# Binder design notes: MaoC-like domain-containing protein

The target is a MaoC-like domain-containing protein, and the binder is a 79-residue minibinder.

Target sequence: MGVGETVKISRKFSEKDVEKRSNLTGDANPIFLSREFAREVGFDRQLIPGDLLGTIISNILGTKLPGLGTNWLKQEFRFLNPAYVGDEITGKVEITRIRPEKDLVDLKNTCIRSDGTTVLQGKSLVLVKDLQQS

Starting binder, the first incumbent: SNTSVFVFIVENNGKPRFVRVTVSDKGIEVSVDGELKKAKSKGPQPFPLTIIIELDPDSIKVTVEKDGKKYEFTFDLDN

Here is the predicted structure of the unmutated complex.
């Protein structure tokens, strides 16, 4: 594991995925659930809730880079542009700094729509168990 | 209306916590495991919107940056 190491994961969120999120969270905002409503307020179709975009980053951090044993200390999510249900979203995580004596890793994160638009930009500070032993 | 809701499930001291951020015409609301805090802010959520979650052993701090202004919400977790 080293500075500049990068992982990407692409994902689509379906209408059913967003419906399941609404049931879990109680957030029934029609901008996420109704294509007709989204169009009325000026969007092409239903938006992907920003927290779901964050799950692409969380999945990378916890399962890929740095992977198992990663604990969040600080997460920054900057939501720059809307993302739409059905879009293919590519999440990317890159290591920017490693402090092995403190078990700390700094990362920068993005989510990009297939048209190249950045929808999420962020930074992570994480604690990685036993980092100094590697 | 232009209400935005963000829900994060985070881990603090091995315990999952439910963090909810709502930005609407009525302002900003943040809750952690149901404990609710509010701030007044004019207008709905624009792009960009920044949410920062900081996890300390005894607290969660959520910072929302909207329209160049920062709103900080701190939740004590020793309860």
């Amino acid at each position: 594991m080293g500075v500049g190491e990068t992982v990407k994961i692409s994902r689509k969120f379906s209408e059913k995925d967003v419906e399941k999120r609404s049931n879990l969270t109680g957030d029934a905002n029609p901008i996420f659930l109704s294509r007709e409503f989204a169009r009325e307020v000026g969007f092409d179709r239903q938006l992907i809730p920003g927290d779901l975009l964050g799950t692409i980053i969380s999945n990378i951090l916890g399962t890929k880079l740095p992977g198992l044993g990663t604990n969040w200390l600080k997460q920054e999510f900057r939501f720059l542009n809307p993302a739409y249900v059905g879009d293919e979203i590519t999440g990317k995580v890159e290591i920017t700094r490693i402090r092995p004596e403190k078990d700390l890793v700094d990362l920068k994160n993005t989510c990009i729509r297939s048209d190249g638009t950045t929808v999420l930009q962020g930074k992570s500070l994480v604690l990685v168990k036993d980092l100094q032993q590697s | 209306s232009n209400t935005s809701v963000f829900v994060f499930i985070v881990e603090n001291n091995g315990k999952p916590r439910f963090v909810r951020v709502t930005v609407s015409d009525k302002g900003i609301e943040v809750s952690v495991d149901g404990e609710l805090k509010k701030a007044k802010s004019k207008g709905p959520q624009p792009f960009p919107l920044t949410i920062i979650i900081e996890l300390d052993p005894d607290s969660i701090k959520v910072t929302v940056e909207k329209d160049g202004k920062k709103y900080e919400f701190t939740f004590d977790l020793d309860n």

All structures and binding outcomes here are computed, not measured, and any of them may be wrong.

## 1. S1->P + V5->L

S1->P + V5->L in the binder, when compared with the incumbent, produces equivalent binding in the prediction. The incumbent stays. S1, in a loop at the start of the chain, only grazes the target's F37, while P1 rests firmly against it. V5, in strand 1, lies against the target's D27 and makes a backbone H-bond to its R21. L5 keeps the D27 contact but loses that bond. Perhaps the gain at one position offsets the loss at the other.

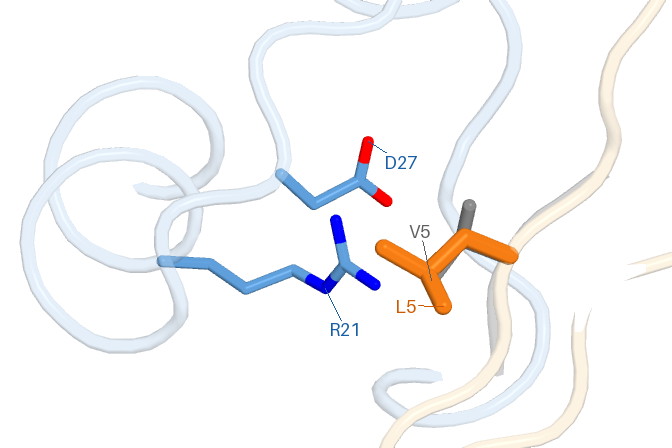
Close-up of V5->L near the target's R21 and D27, with the old side chain in gray, the new one in orange and target residues in blue. In every panel, a dashed line is a polar contact in that particular model; the text goes by what most predictions agree on, which may be fewer bonds.

## 2. F6->Y + R17->H + I52->T

Entry type: mutant. Change: F6->Y + R17->H + I52->T. Verdict: predicted to be stabilizing for binding, so all three substitutions are carried forward. In strand 1, F6 sits against the target's G50 and F79, and Y6 keeps both contacts. In strand 5, T52 covers the target's K74 and E76 just as I52 does. Position 17, in strand 2, has no steady contact before or after. Contacts alone therefore don't explain the gain. One possibility is that the more polar threonine is better suited to two charged neighbors.

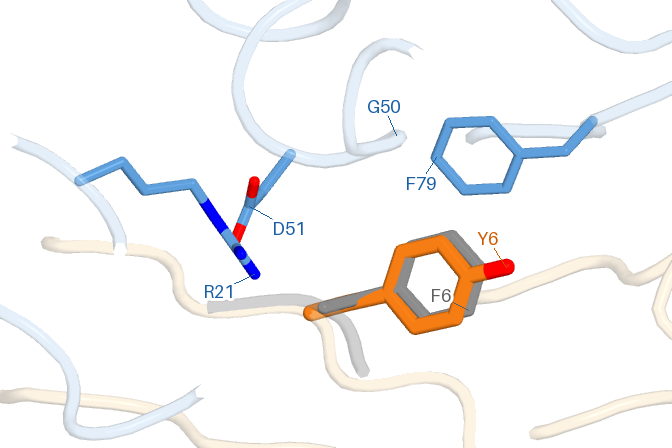
Close-up of F6->Y with the target's R21, G50, D51 and F79.

## 3. Y6->K + I51->Y

In silico, the Y6->K + I51->Y mutant's affinity declines sharply relative to the incumbent, which stays in place. Y6 lies against the target's G50 and F79, and I51, in the middle of strand 5, makes a backbone-backbone H-bond with the target's F77. In the mutant, neither new residue can be placed reliably against the target. A likely factor is that lysine puts a charge where an aromatic ring had met F79, though the pair can't be separated.

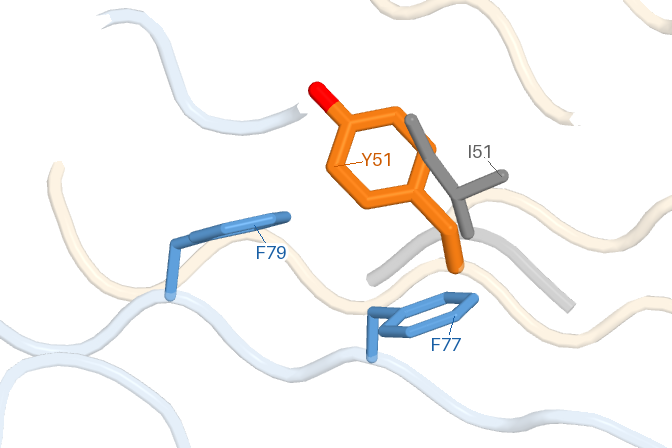
Close-up of I51->Y with the target's F77 and F79.

## 4. L49->M + I51->V

In the event of L49->M + I51->V, affinity for the target will probably decrease, and the incumbent is kept. Both positions are in strand 5, where they make backbone-backbone H-bonds with the target's F79 and F77. Both bonds survive the substitutions. What disappears is a neighboring contact, T52 against the target's E76. Valine is smaller than isoleucine, so slightly looser filling around the strand may contribute.

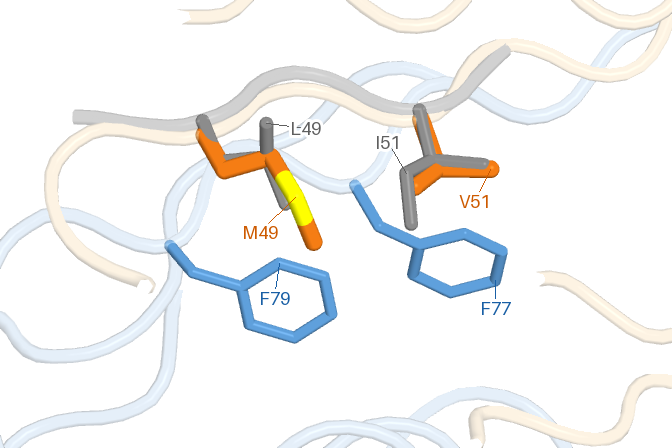
Close-up of L49->M and I51->V with the target's F77 and F79.

## 5. Y6->K + F8->W + L55->F

Given Y6->K + F8->W + L55->F, the model would expect binding that is much diminished. The incumbent stays. K6 only brushes the target's G50 and D51 and no longer reaches F79. F8, also in strand 1, covers the target's F77, but W8 finds no steady partner. F55, in strand 5, keeps L55's contacts with W72 and L73, including the backbone bond to L73. Nearby, V7 and R20 both lose their contacts with the target's T25, and T52 loses E76. Tryptophan may simply be too large for the place F8 occupies.

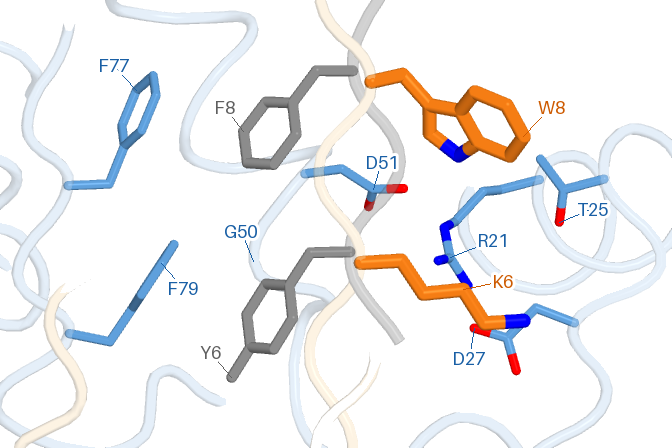
Close-up of Y6->K and F8->W with the target's R21, T25, D27, G50, D51, F77 and F79.

## 6. V5->K + F47->H

The V5->K + F47->H mutant has been scored against the incumbent, and its predicted binding is judged far worse. It is not carried forward. F47, in the loop before strand 5, spreads over the target's L47, F79, L80, N81 and P82. H47 gains side-chain H-bonds to the backbone of F79 and L80, but it packs against only L80 and N81. K5 stays beside D27 and loses the backbone bond to R21. The new polar bonds probably don't repay the lost hydrophobic cover.

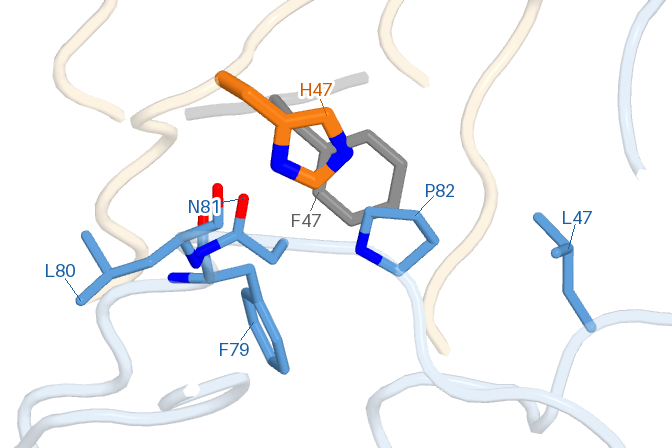
Close-up of F47->H with the target's L47, F79, L80, N81 and P82.

## 7. V10->I + I53->E

V10->I + I53->E in the binder, when compared with the incumbent, produces looser binding in the prediction, and the incumbent stays. I10, in strand 1, still lies against the target's W72, as V10 does. E53, in strand 5, keeps the backbone-backbone H-bond with Q75. Next to it, E54 gains a salt bridge with the target's K74, while L55 loses its packing against W72. Glutamate's charge, in place of a greasy side chain, may disturb this hydrophobic stretch by more than the salt bridge returns.

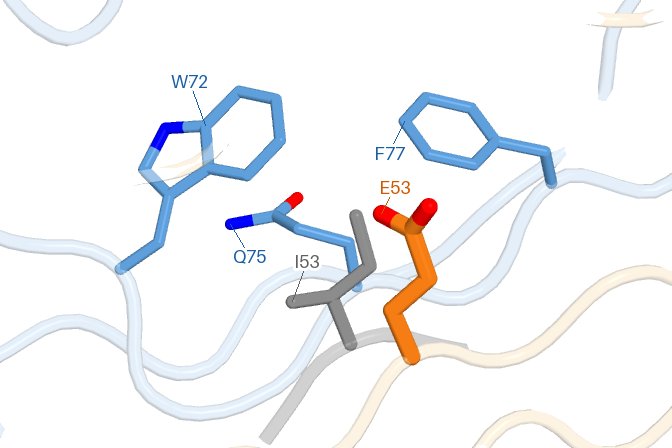
Close-up of I53->E with the target's W72, Q75 and F77.

## 8. V7->P + F47->I + L55->R

Entry type: mutant. Change: V7->P + F47->I + L55->R. Verdict: predicted to be strongly destabilizing for binding, so the incumbent remains. V7, in strand 1, touches the target's T25 and makes a backbone H-bond to D51. P7 keeps only a packing contact with D51. I47 still meets F79, N81 and P82 but loses the target's L47 and L80. R55 gains H-bonds to N71 and to the backbone of W72, yet no longer packs against the W72 ring, a contact that I53 picks up. Proline generally suits a strand poorly, which may be part of the cost.

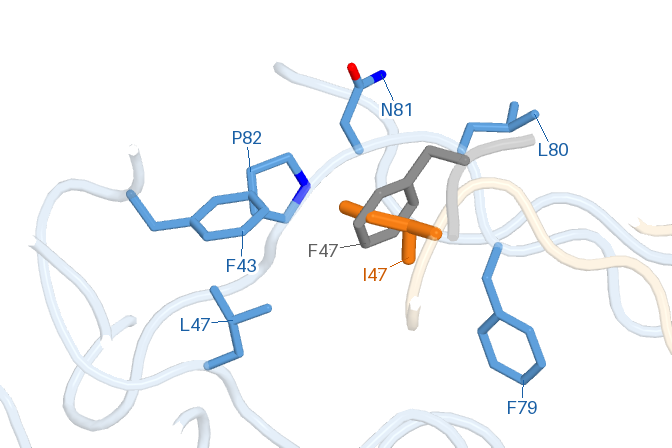
Close-up of F47->I with the target's F43, L47, F79, L80, N81 and P82.

## 9. Y6->Q + F8->R + L49->A

In silico, the Y6->Q + F8->R + L49->A mutant's affinity declines heavily relative to the incumbent, which is retained. Q6 trades the target's G50 for F77 and stays near F79. R8 leaves F77, settling against W72 with an H-bond to Q75. A49 keeps its backbone bond to F79. Elsewhere in strand 1, T3 loses N29, and V5 swaps R21 and D27 for F32. In strand 5, I51 gains F79 and I53 gains W72. Losing two aromatic side chains from strand 1 may be what unsettles it.

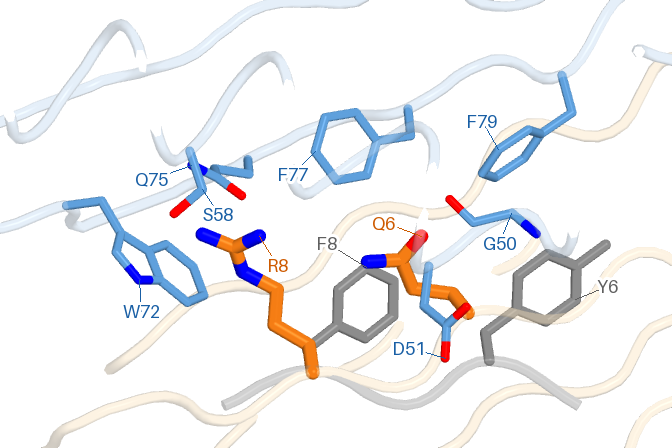
Close-up of Y6->Q and F8->R with the target's G50, D51, S58, W72, Q75, F77 and F79.

## 10. T3->H + F47->Q

In the event of T3->H + F47->Q, affinity for the target will probably decrease, and the incumbent stays. H3, near the start of strand 1, keeps T3's backbone H-bond to the target's N29. Q47, however, has no steady contact in place of F47's broad one, although I51 now reaches F79. Glutamine is polar and has no ring, so it probably makes a poor substitute on this greasy patch.

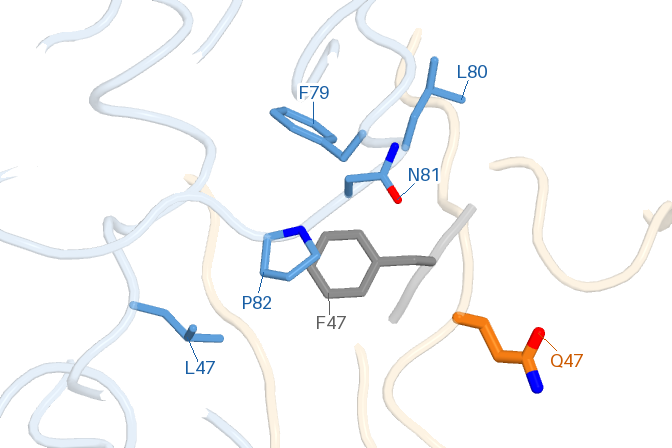
Close-up of F47->Q with the target's L47, F79, L80, N81 and P82.

## 11. F47->G + T52->I

Given F47->G + T52->I, the model would expect binding that is greatly diminished. Neither substitution is kept. G47 makes no steady contact, as might be expected of a residue with no side chain to offer. I52 still covers the target's K74 and E76. I51 gains F79, but V5 loses its backbone bond to R21.

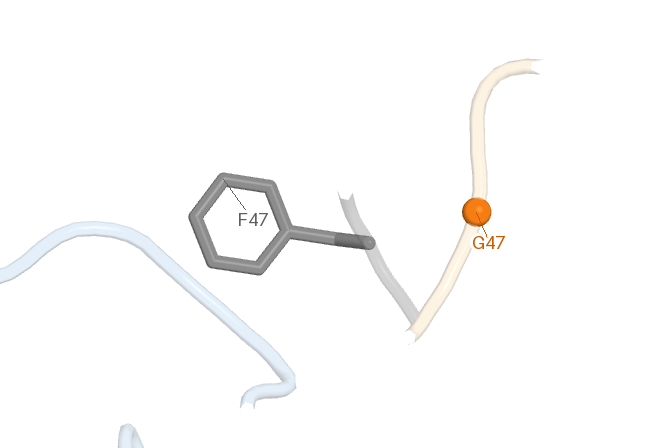
Close-up of F47->G, with the old binder laid onto the new pose and no target residue close enough to be drawn.

## 12. F47->L + I51->M + E54->R

The F47->L + I51->M + E54->R mutant has been scored against the incumbent, and its predicted binding is judged far worse. The incumbent stays. The binder's new L47 still meets the target's F79, L80 and N81 but misses its L47 and P82. M51 keeps the backbone bond to F77. In strand 5, E54 lies along the target's K74, whereas R54 makes only slight contact with L73 and K74. Like charges repel, which may explain the weak contact at position 54.

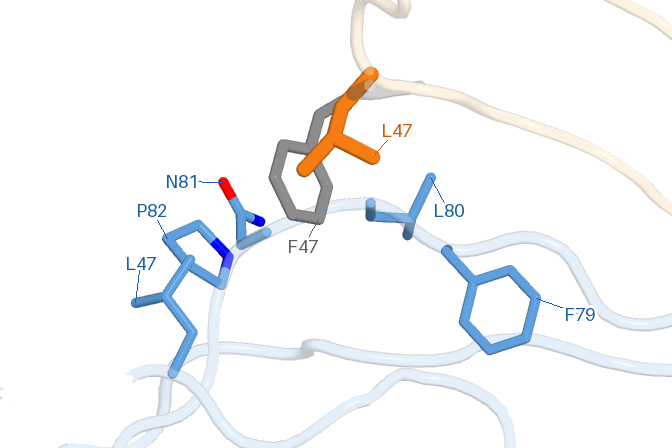
Close-up of F47->L with the target's L47, F79, L80, N81 and P82.

## 13. P48->K + L55->D

P48->K + L55->D in the binder, when compared with the incumbent, produces much looser binding in the prediction, and the incumbent is kept. P48, in the loop beside F47, makes only light contact with the target's F79 and L80. L55 packs against W72 and L73 and pairs with L73 through the backbone. Neither new residue can be placed with confidence. A charged aspartate is probably unwelcome where leucine had met the W72 ring.

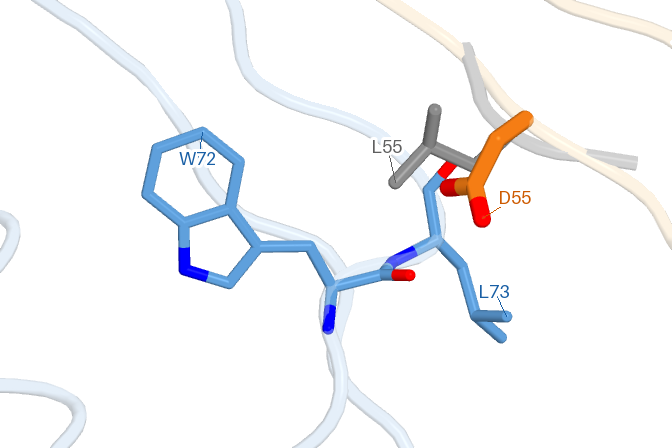
Close-up of L55->D, with the mutant laid onto the earlier design's pose, near the target's W72 and L73.

## 14. K66->R + D67->N

Entry type: mutant. Change: K66->R + D67->N. Verdict: predicted to be stabilizing for binding, so both substitutions join the incumbent. Position 66 ends strand 6 and position 67 is in the loop after it. Neither has a steady target contact before or after. The one change at the interface is that I51 now also rests against the target's F79. How such distant substitutions could bring that about isn't clear from the contacts.

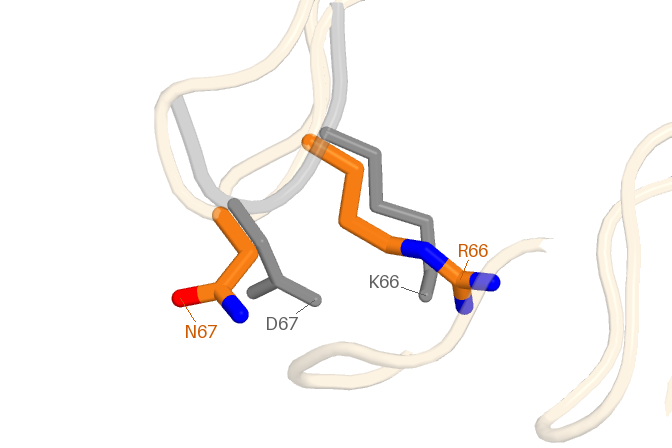
Close-up of K66->R and D67->N, with no target residue close enough to be drawn.

## 15. F47->N + E54->F

In silico, the F47->N + E54->F mutant's affinity declines sharply relative to the incumbent, which remains. N47 just grazes the target's F79, and the rest of F47's contacts are gone. F54 still packs against K74, while I51 loses its contact with F79. Asparagine is small and polar, so it probably can't cover the surface that phenylalanine does.

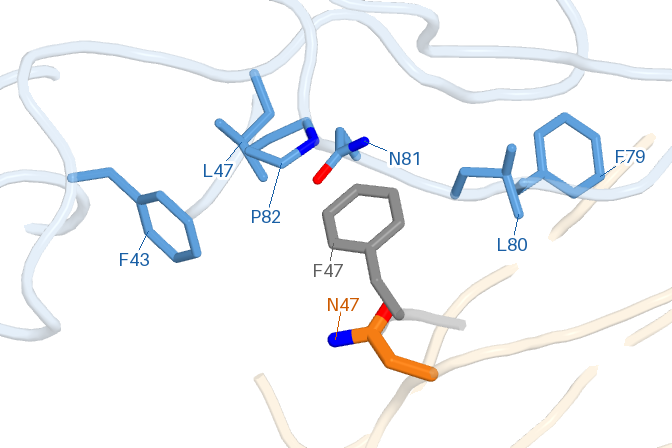
Close-up of F47->N with the target's F43, L47, F79, L80, N81 and P82.

## 16. F8->K + E54->L

In the event of F8->K + E54->L, affinity for the target will probably decrease by a large margin, and the incumbent stays. K8 gives up F77 for faint contact with the target's N71 and W72. L54 still lies against K74. The whole pose shifts: T3 and V5 leave N29, R21 and D27 for F79 and F77, and S4 forms a backbone-backbone H-bond with D51. A charged lysine is probably a poor replacement for an aromatic ring facing F77.

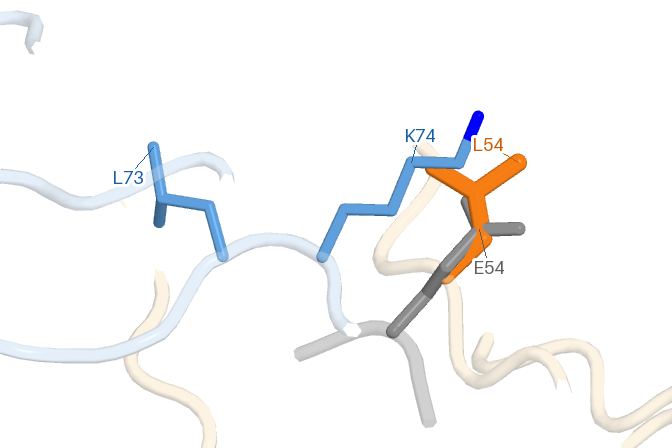
Close-up of E54->L with the target's L73 and K74.

## 17. F18->E + K26->D

Given F18->E + K26->D, the model would expect binding that is improved, and both substitutions are carried forward. F18 is in strand 2 and K26 in a loop, and neither position has a steady target contact before or after. No other contact changes, so the interface doesn't explain the gain. If position 18 is exposed to water, glutamate would be more at home there than phenylalanine.

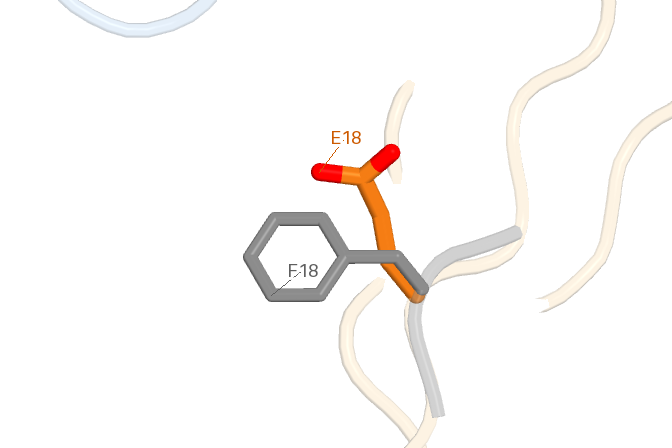
Close-up of F18->E, with no target residue close enough to be drawn.

## 18. V5->H + L55->I

The V5->H + L55->I mutant has been scored against the incumbent, and its predicted binding is judged equivalent. The incumbent stays. H5 keeps both the backbone H-bond to the target's R21 and the contact with D27. I55 keeps its packing against W72 and its backbone pairing with L73. Isoleucine is about as large and greasy as leucine, which fits the unchanged result.

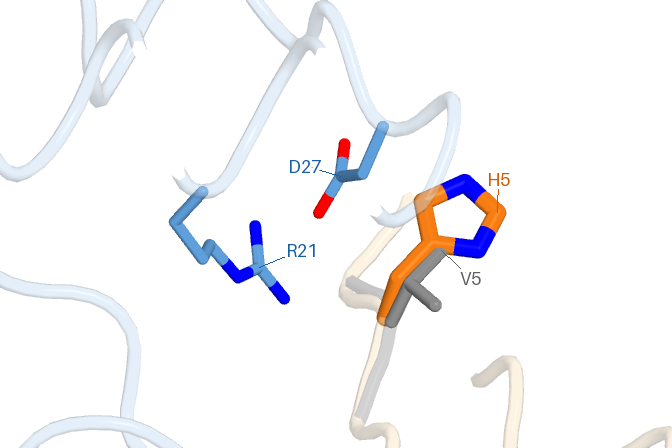
Close-up of V5->H with the target's R21 and D27.

## The final design

The best design is the incumbent from mutant 17. It carries F6->Y, R17->H, F18->E, K26->D, I52->T, K66->R and D67->N, and is predicted to bind far better than the starting binder.

Final binder sequence: SNTSVYVFIVENNGKPHEVRVTVSDDGIEVSVDGELKKAKSKGPQPFPLTITIELDPDSIKVTVERNGKKYEFTFDLDN

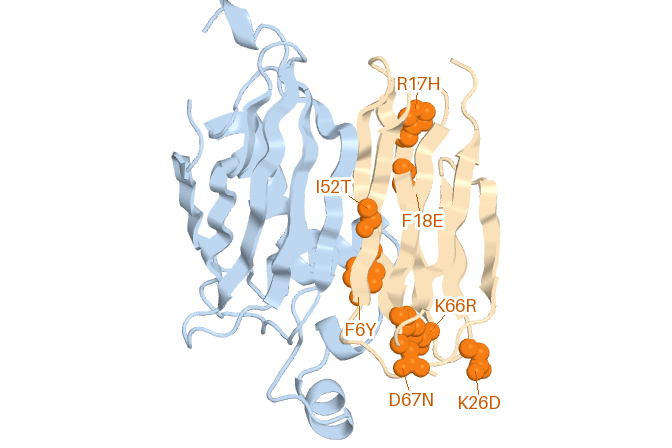
The whole final complex, with the target in pale blue, the binder in pale orange and the side chains that differ from the start shown as orange spheres.

## What this target wants from a binder

The predictions favor two binder strands held against the target, with a phenylalanine in the loop that leads into the second. That residue, F47, gives the most consistent lesson. Replacing it with H, I, Q, G, L or N always accompanies a loss, usually a large one. Each came with another substitution, so its exact share is unknown, but a large aromatic side chain is favored against the target's F79, L80, N81 and P82.

In strand 1, position 6 favors an aromatic residue beside G50 and F79: Y appears in an improved mutant, while K and Q appear only in much weaker ones. F8 suits the target's F77, and W, R and K all come with large losses. Position 5 is more forgiving, since L and H each appear in mutants that hold level, though K appears in a poor one.

In strand 5, L49, I51, I53 and L55 pair with the target's backbone from F79 to L73. Keeping those bonds isn't enough, because several weaker mutants keep them all. Position 55 favors a greasy L or I near W72, and the mutants with R or D there fare far worse. Threonine is favored at 52, between K74 and E76. Glutamate is the safer choice at 54, beside the positive K74, although every alternative there was tested alongside a change at F47 or F8.

Away from the interface, polar or charged residues at positions 17, 18, 26, 66 and 67 all arrive in improved mutants, for reasons the contacts don't show. What to avoid is clearer: charge in place of the greasy or aromatic residues at 6, 8, 53 and 55, proline within strand 1, and anything smaller or more polar than phenylalanine at 47.